# A nanobody against an Enterobacteriaceae cytoplasmic protein

The starting design is a nanobody that lays its three CDR loops and part of its framework across the helices and a short strand of a cytoplasmic protein from Enterobacteriaceae. All structures and binding outcomes here are computed predictions, with nothing measured experimentally.

Target sequence: MMNALELQALRRIFDMTIEECTIYITQDNNSATWQRWEAGDIPISPEIIARLKEMKARRQRRINAIVDKINNRIGNNTMRYFPDLSSFQSIYTEGDFIEWKIYQSVAAELFAHDLERLC

Starting nanobody: EVKLVESGGGLVQPGGSLRLSCAASGFTKGVDDMGWYRQTPGKQRDLVADIFLDGNIYYGDSVKGRFTISRDNTKNTVYLQMNSLKPEDTAVYYCAATPPFEPGTKYWGQGTQVTVSS

Co-folded model of the target and the binder:
Amino acid sequence: MMNALELQALRRIFDMTIEECTIYITQDNNSATWQRWEAGDIPISPEIIARLKEMKARRQRRINAIVDKINNRIGNNTMRYFPDLSSFQSIYTEGDFIEWKIYQSVAAELFAHDLERLC
Amino acid sequence: EVKLVESGGGLVQPGGSLRLSCAASGFTKGVDDMGWYRQTPGKQRDLVADIFLDGNIYYGDSVKGRFTISRDNTKNTVYLQMNSLKPEDTAVYYCAATPPFEPGTKYWGQGTQVTVSS
Repeated sequence: MMNALELQALRRIFDMTIEECTIYITQDNNSATWQRWEAGDIPISPEIIARLKEMKARRQRRINAIVDKINNRIGNNTMRYFPDLSSFQSIYTEGDFIEWKIYQSVAAELFAHDLERLC
Repeated sequence: EVKLVESGGGLVQPGGSLRLSCAASGFTKGVDDMGWYRQTPGKQRDLVADIFLDGNIYYGDSVKGRFTISRDNTKNTVYLQMNSLKPEDTAVYYCAATPPFEPGTKYWGQGTQVTVSS
């Protein structure tokens, strides 16, 4: 289950506009339905909840993998921060918009915890 | 089929150097991090060094300053230059690699023995 406030929070964690969510997550360009989900006016589609939970799980797995290395090691403590999709794809050539947003969210989180610097 | 092939291990005197190589194949979406772990009998595998596709690098405490990790992305190959080797560096060294979009998934090579002894 995911409520309207959790949907709002998750969208901000991934730094996505409602329009981007409708392009890349629902793939229906239907901002009105997403707005109703975030308002709590209608229940969120179970299929979309499953997609969002998978994105959240992938985010957490990447955080955990990096934290494991930091906690047991001395690293250079830097991650790339990619200001646009094309810069991400210059390194991660098979990465799509969603992969980019997951990567960016992880980098920002680790920086916020003083675990990584950004470059 | 994913495959990691290590080379470069051997016997060396204290203070010597070795260079390990590991070539990765079978990764359909490329490789994110590649690295080296080592294991002595009766102990867990310890991270020696790891390098991500984005250039982020981690070293184990005992090897920082003596070992250097690098990679050739065109060959999907990772290298470990080991300088100032000590007897405590004696171990089986394993290459490991992770696909870029599945961070919980790790593939392992067969291991290559490094022995530092007079």

Numbering is sequential along each chain rather than by an antibody scheme. Target residues are always marked as such; the others belong to the binder.

In CDR1, D32 forms a salt bridge with target R62. CDR2 runs from L53, against target I91 and Y92, past the strand to Y59, beside target I74. D33 and D50 both pair with target K69. In CDR3, F101 rests against target Y92, E94, G95 and E99.

Each design adds two edits to the current lead, the best design so far.

## The CDR loops against the helices

Design 1. What do Y58F and P103W do to the starting design?

Prediction: Computed binding goes up, and this becomes the current lead. F58 gives up a hydrogen bond to target E116 but stays against target K69 and I70. The larger W103 keeps proline's contacts with target R61 and R62 and also reaches target I102, while F52 gains target I66. Added nonpolar contact may explain the gain, though neither edit is tested alone.

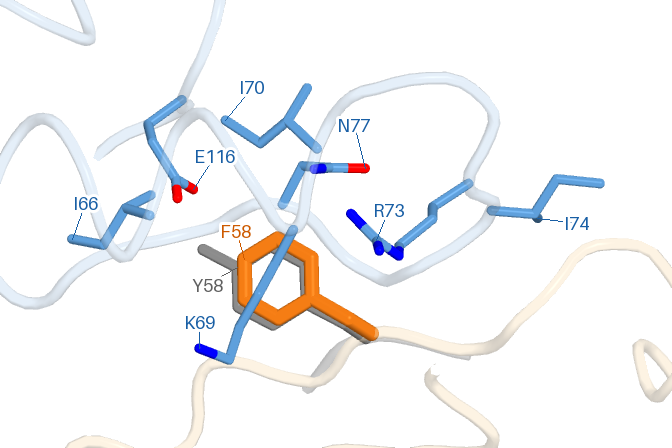
Y58F near target K69, I70 and E116, with the old side chain in gray, the new one in orange and target residues in blue. These views use one predicted model apiece and draw its polar contacts as dashes; the text follows the consensus of the predictions, so the two can differ.

Design 2. How does the current lead respond to D54N and F101I?

Prediction: Computed binding drops sharply, and the nanobody cannot be placed reliably. In the current lead, D54 hydrogen-bonds to target Y103 and the backbone of target R80, and F101 lies among target F88, Y92 and E99. Losing the charge, the ring or both could be responsible.

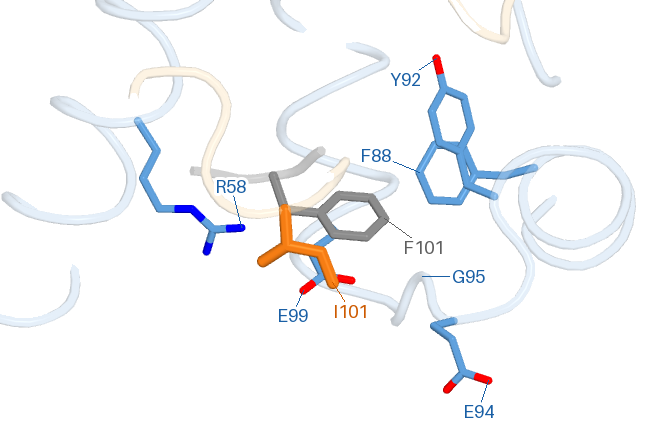
F101I beside target F88, Y92 and E99.

Design 3. What if F101I is paired with E102M?

Prediction: The pair is expected to hurt. I101 still touches target F88, Y92 and E99 but no longer reaches target E94 or G95. M102 leans on target R58, whereas glutamate forms salt bridges with target R58 and R61. Both the broad ring and the negative charge may be useful here.

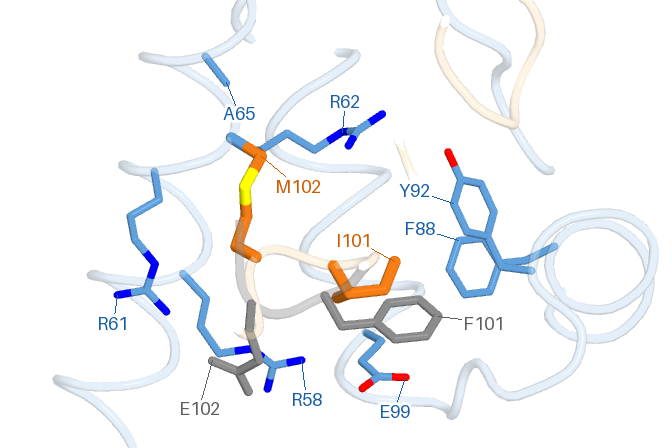
F101I and E102M with target R58, R61, F88 and Y92.

Design 4. What follows from D50P and E102G?

Prediction: They are predicted to destabilize the complex greatly, and no dependable pose emerges. The edits remove the acids that pair with target K69, R58 and R61. Rigid proline and flexible glycine could also disturb the binder's backbone.

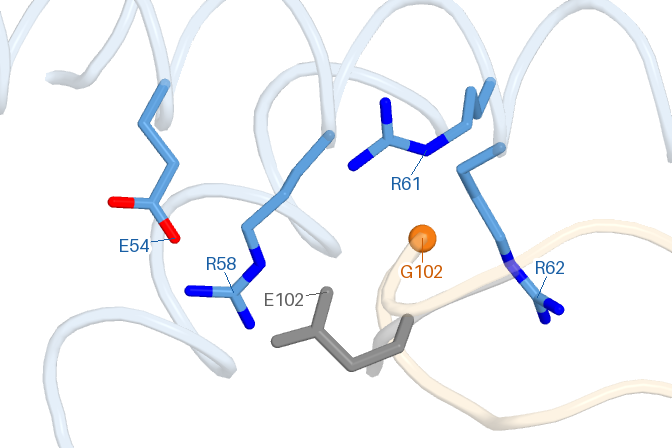
E102G near target E54, R58 and R61.

Design 5. How do D32V and F58V fare?

Prediction: This design is far inferior by the score, with an uncertain placement. Valine cannot reproduce the salt bridge from D32 to target R62 or its hydrogen bond to target Y92. At position 58 it offers less surface to cover target K69 and I70.

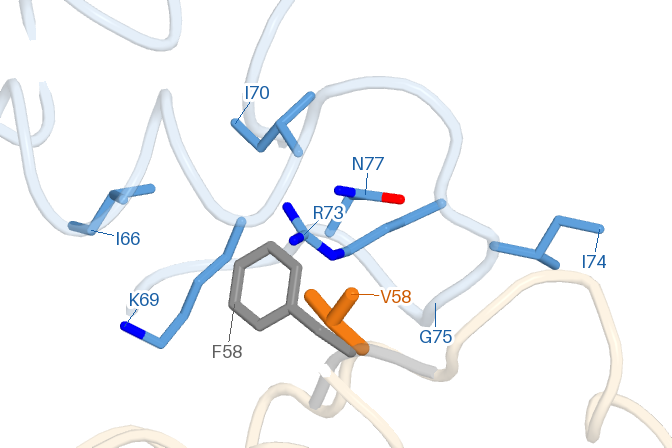
F58V, laid onto the current lead's pose, near target I66, K69 and I70.

## CDR2 along the strand and neighboring loops

Design 6. What is the effect of K29H with Y59W?

Prediction: Computed binding goes down. H29 makes a hydrogen bond to target E94, which lysine only grazes. W59 keeps the backbone hydrogen bond to target I74 and adds packing there. These apparent gains do not explain the result.

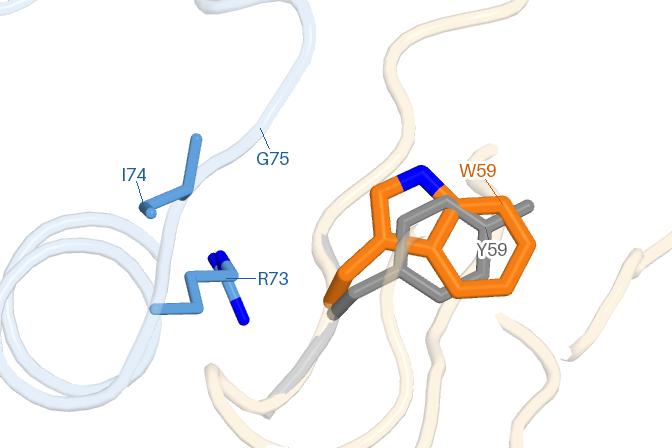
Y59W beside target R73, I74 and G75.

Design 7. What do N56Y and F58Y bring?

Prediction: The edits are expected to hurt binding. Y56 keeps a hydrogen bond to target E116 but loses the one to the backbone of target T78, which may suit asparagine's compact amide. Y58 loses contact with target I70, and the backbone link between I57 and target N76 also disappears.

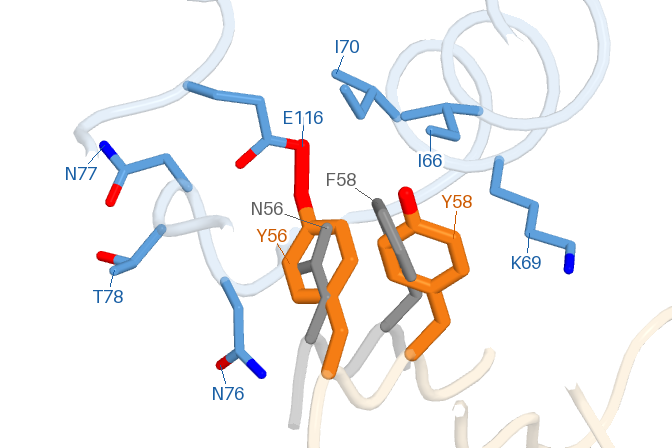
N56Y and F58Y with target K69, I70, T78 and E116.

Design 8. What happens with L53F and D54P?

Prediction: Modelled binding is much weaker, and the pose is unresolved. Phenylalanine may be too bulky where leucine meets target I91 and Y92. Proline restricts the loop and lacks the carboxylate that D54 offers to target R80 and Y103.

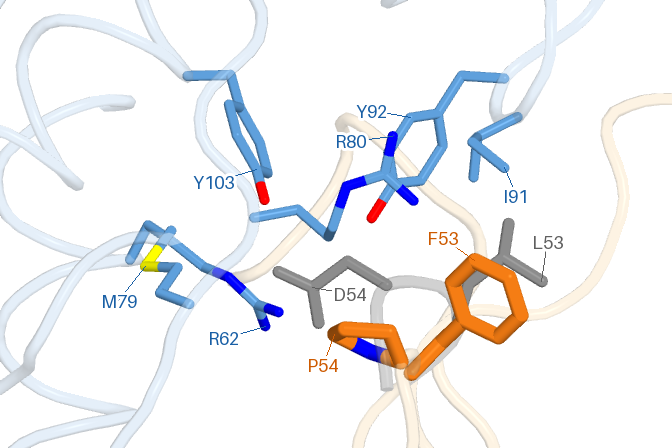
L53F and D54P near target R80, I91, Y92 and Y103.

Design 9. Where do N56G and Y59D take binding?

Prediction: Computed binding falls steeply. G56 loses the hydrogen bonds to target T78 and E116. D59 makes no lasting contact, whereas tyrosine holds target I74 through the backbone. This stretch of CDR2 appears to loosen at both ends.

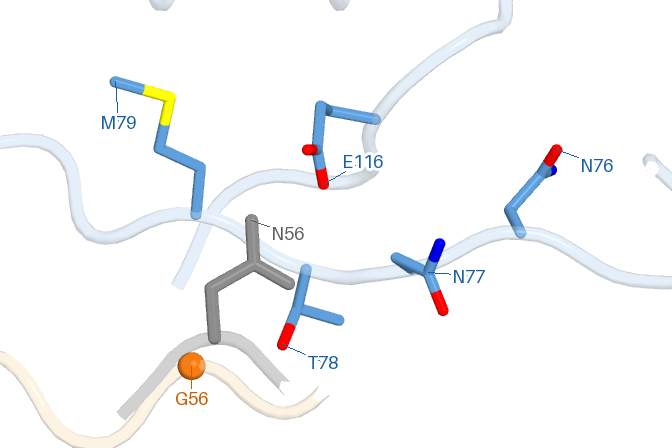
N56G beside target N77, T78 and E116.

Design 10. How do F52G and L53F compare with the current lead?

Prediction: They are far inferior by the score and yield no trustworthy pose. Glycine removes the ring lying on target I66 and K69. L53F again accompanies a large loss, but both times its partner edit is drastic, so its own share is unclear.

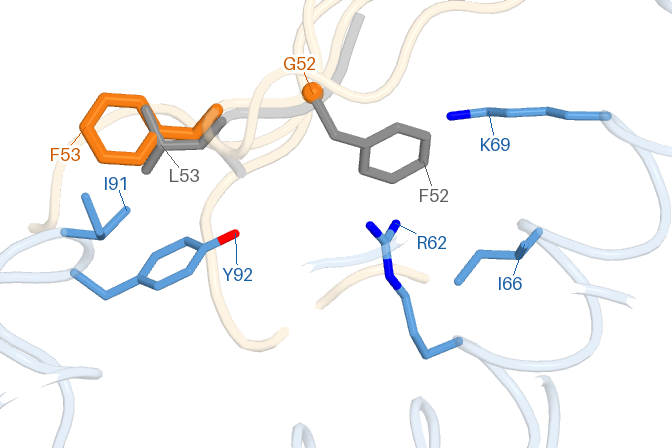
F52G and L53F with target I66, K69, I91 and Y92.

## Around target K69 and Y92

Design 11. What comes of Y59I and K106Y?

Prediction: The pair is predicted to stabilize the complex, and both edits join Y58F and P103W in the current lead. K106 puts a positive charge near target K69, whereas Y106 hydrogen-bonds to it. I59 loses the backbone bond to target I74 and only brushes that loop. Relief of repulsion is a plausible cause, though D33 also gains a salt bridge to target R62.

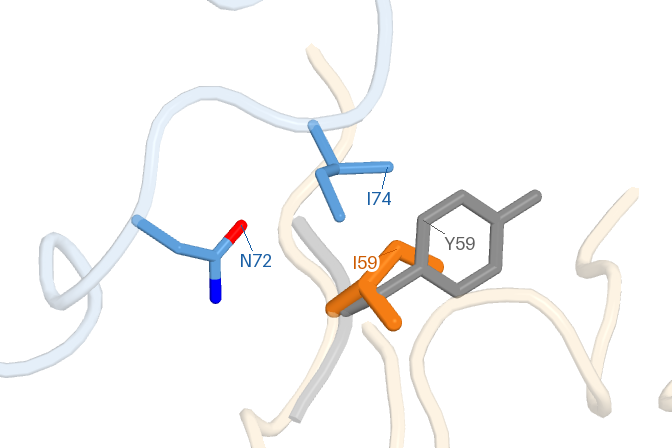
Y59I near target N72 and I74.

Design 12. What do L53Y and F101H change?

Prediction: Computed binding goes down a long way, with no reliable arrangement of the two proteins. Both original side chains touch target Y92. A bulkier residue at 53 and a smaller, more polar ring at 101 may fit poorly around it.

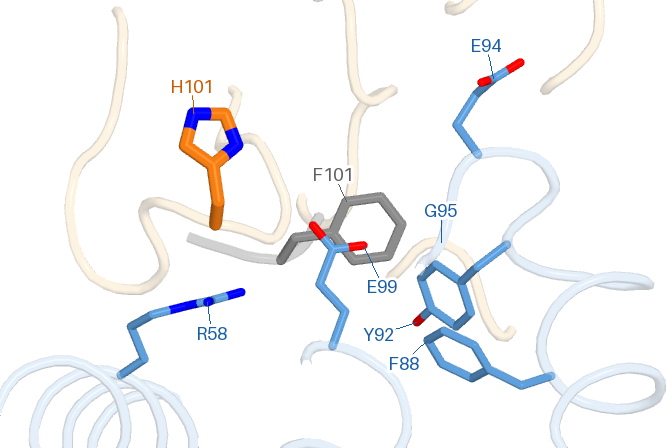
F101H among target F88, Y92, E94 and E99.

Design 13. How does N56R with I57W perform?

Prediction: Computed binding is about unchanged, so the current lead stays. R56 forms a salt bridge with target E116 and hydrogen bonds with target N76 and N77, but gives up the bond to the backbone of target T78. W57 spreads over target I74, G75 and N76, while F58 loses target I66. Extra contacts need not add up to a gain.

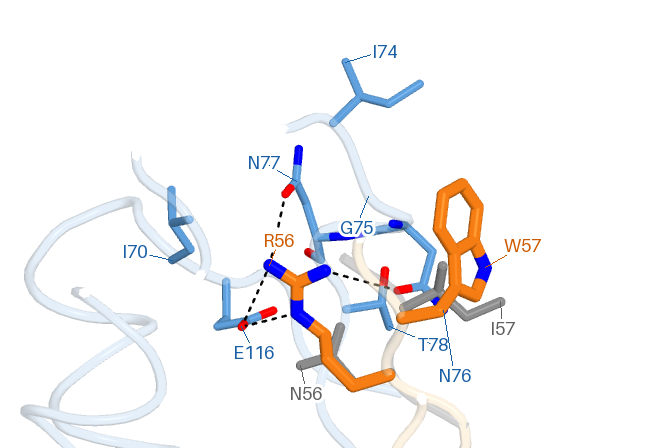
N56R and I57W along target I74, N76, N77 and E116.

Design 14. What results from D33T and L53W?

Prediction: They are expected to hurt badly. T33 loses the salt bridge to target R62. W53 still touches target I91 and Y92, but D32 loses its packing against target Y92 and D54 against target R80, suggesting that the large ring displaces its neighbors.

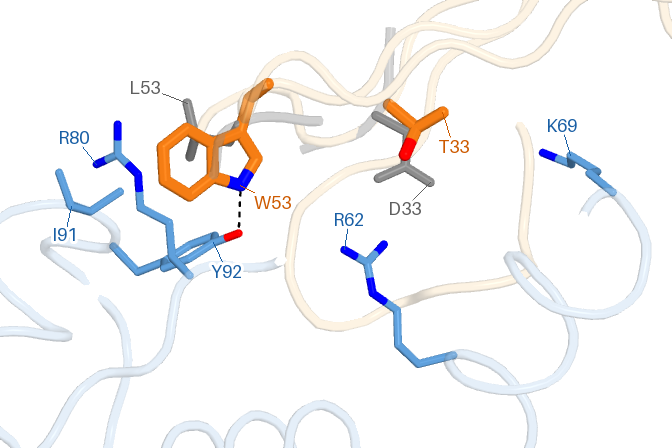
D33T and L53W with target R62, I91 and Y92.

Design 15. What about D50Y and G55Y?

Prediction: Binding is predicted to be far weaker. Y50 touches target K69 without aspartate's charge pairing, and Y55, like glycine, finds no stable partner. D32 also loses its hold on target R62 and Y92. Packing alone seems a poor substitute for the salt bridge, though G55Y could also distort the loop.

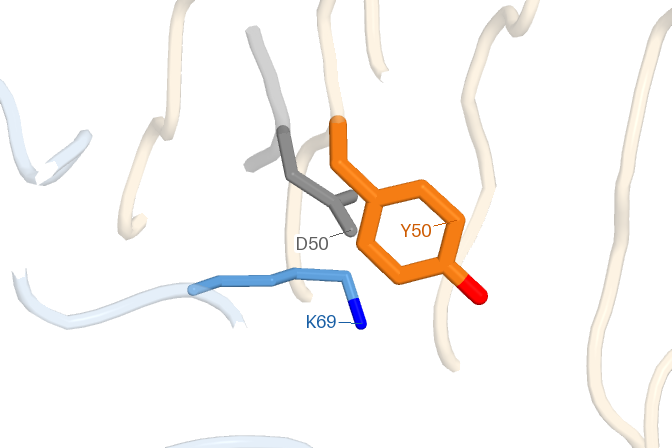
D50Y beside target K69.

Design 16. How does binding respond to L53N and I59Y?

Prediction: Computed binding goes down sharply. N53 trades packing against target I91 for a hydrogen bond to its backbone, and Y59 rests on target I74. Since earlier leads tolerate Y59, suspicion falls mainly on putting a polar amide in leucine's nonpolar site.

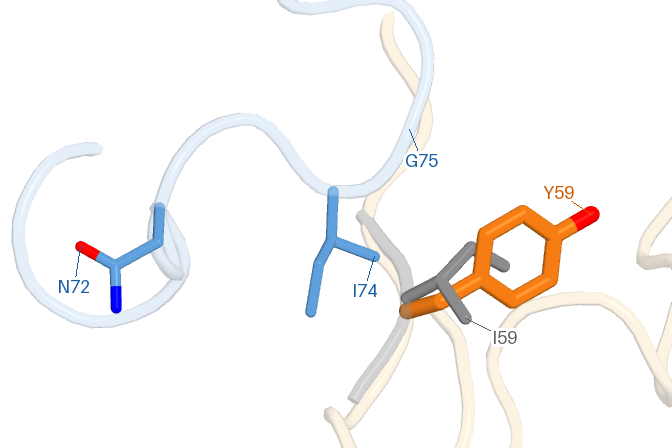
I59Y near target N72, I74 and G75.

## CDR2 between the strand and the helices

Design 17. What is the outcome of F52I and D54E?

Prediction: This design is superior by the score and becomes the current lead. I52 only skims the target, losing the ring's packing on target R62, I66 and K69. E54 keeps the negative charge, reaches target M79 and hydrogen-bonds to the backbone of target R80 instead of target Y103. N56 and I57 gain bonds to target N77, so a closer fit along the strand may outweigh the lost packing.

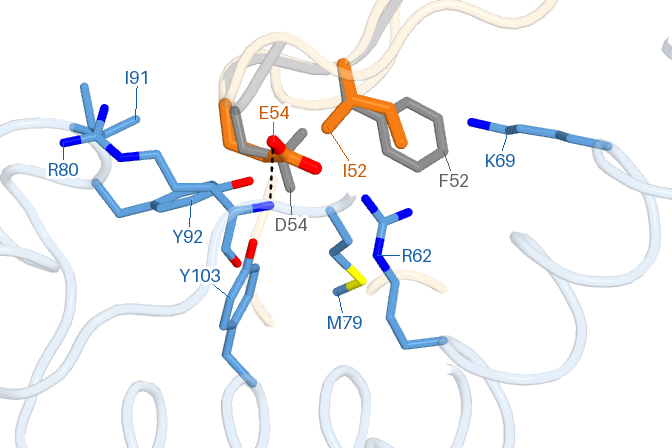
F52I and D54E with target K69, M79, R80 and Y92.

Design 18. What do L53I and F58Y do?

Prediction: They are predicted to destabilize the complex. I53 keeps leucine's partners, but Y58 leaves target I66, I70 and N77 for target N72 and R73. Its hydroxyl may be unwelcome beside the two isoleucines, although a subtler effect of L53I cannot be excluded.

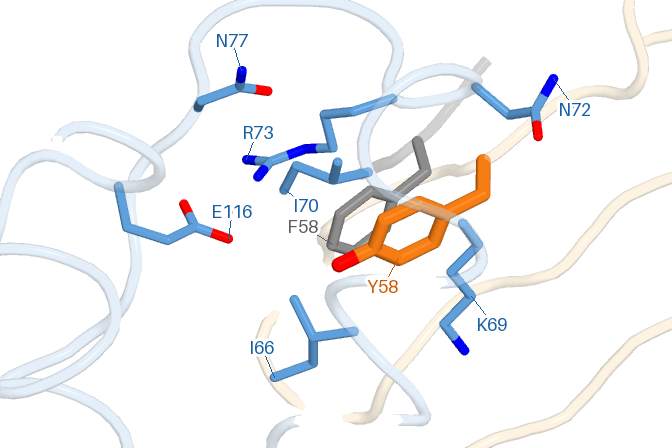
F58Y among target I66, K69, I70, N72 and R73.

Design 19. How do D32F and E54Q turn out?

Prediction: Modelled binding is much weaker. F32 stays against target Y92 but loses the hydrogen bond to it and the salt bridge to target R62. Q54 keeps the bond to the backbone of target R80 and adds others to target Y92 and Y103, yet leaves target M79. The new bonds apparently cannot make up for removing two acids.

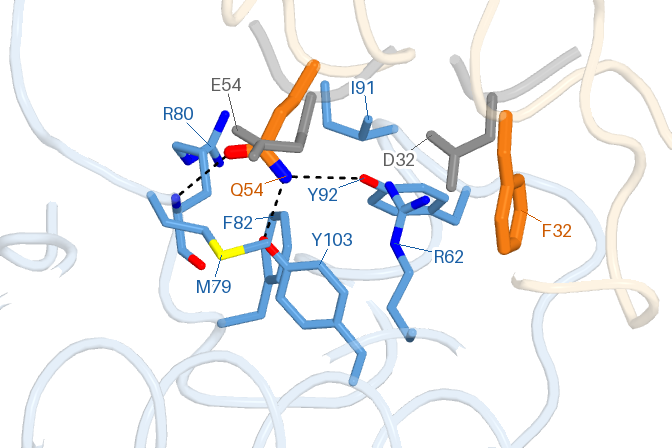
D32F and E54Q with target R62, R80, Y92 and Y103.

## The whole interface

The best overall is design 17, whose predicted binding is far stronger than the starting design's, with a confidently modelled interface. It carries F52I, D54E, Y58F, Y59I, P103W and K106Y.

Final nanobody: EVKLVESGGGLVQPGGSLRLSCAASGFTKGVDDMGWYRQTPGKQRDLVADIILEGNIFIGDSVKGRFTISRDNTKNTVYLQMNSLKPEDTAVYYCAATPPFEWGTYYWGQGTQVTVSS

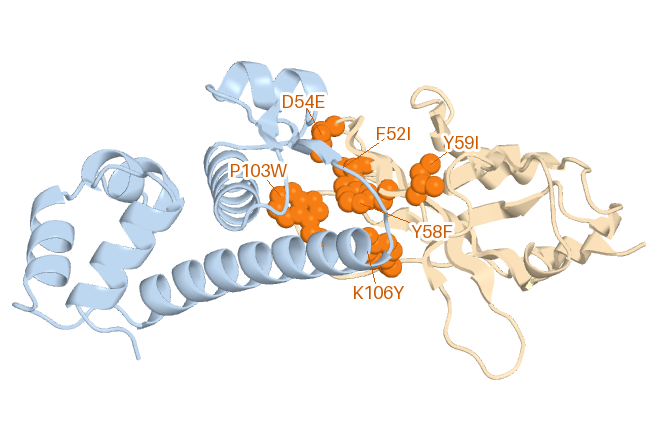
The final complex, with the target in pale blue, the binder in pale orange and side chains that differ from the start as orange spheres.

Because the edits come in pairs, preferences at single positions are inferences. The predictions favor acids facing the target's positive charges: D32, D33 and D50 toward target R62 and K69, and E102 toward target R58 and R61. Beside target K69, they favor a neutral hydrogen-bonding Y106 over lysine.

Along the strand, they favor an acid at 54, glutamate in the best design, and a hydrogen-bonding side chain at 56, where asparagine serves and arginine is tolerated alongside W57. The favored nonpolar contacts are L53 on target I91 and Y92, F58 on target I66 and I70, F101 beside target F88 and Y92, and W103 against target R62 and Y103. Positions 52 and 59 accept isoleucine with little direct contact.

The predictions argue against removing the acids, replacing L53 or F101, and introducing glycine or proline at the contacting positions tried. They favor keeping charge pairs and side-chain fit over simply adding bulk or contacts.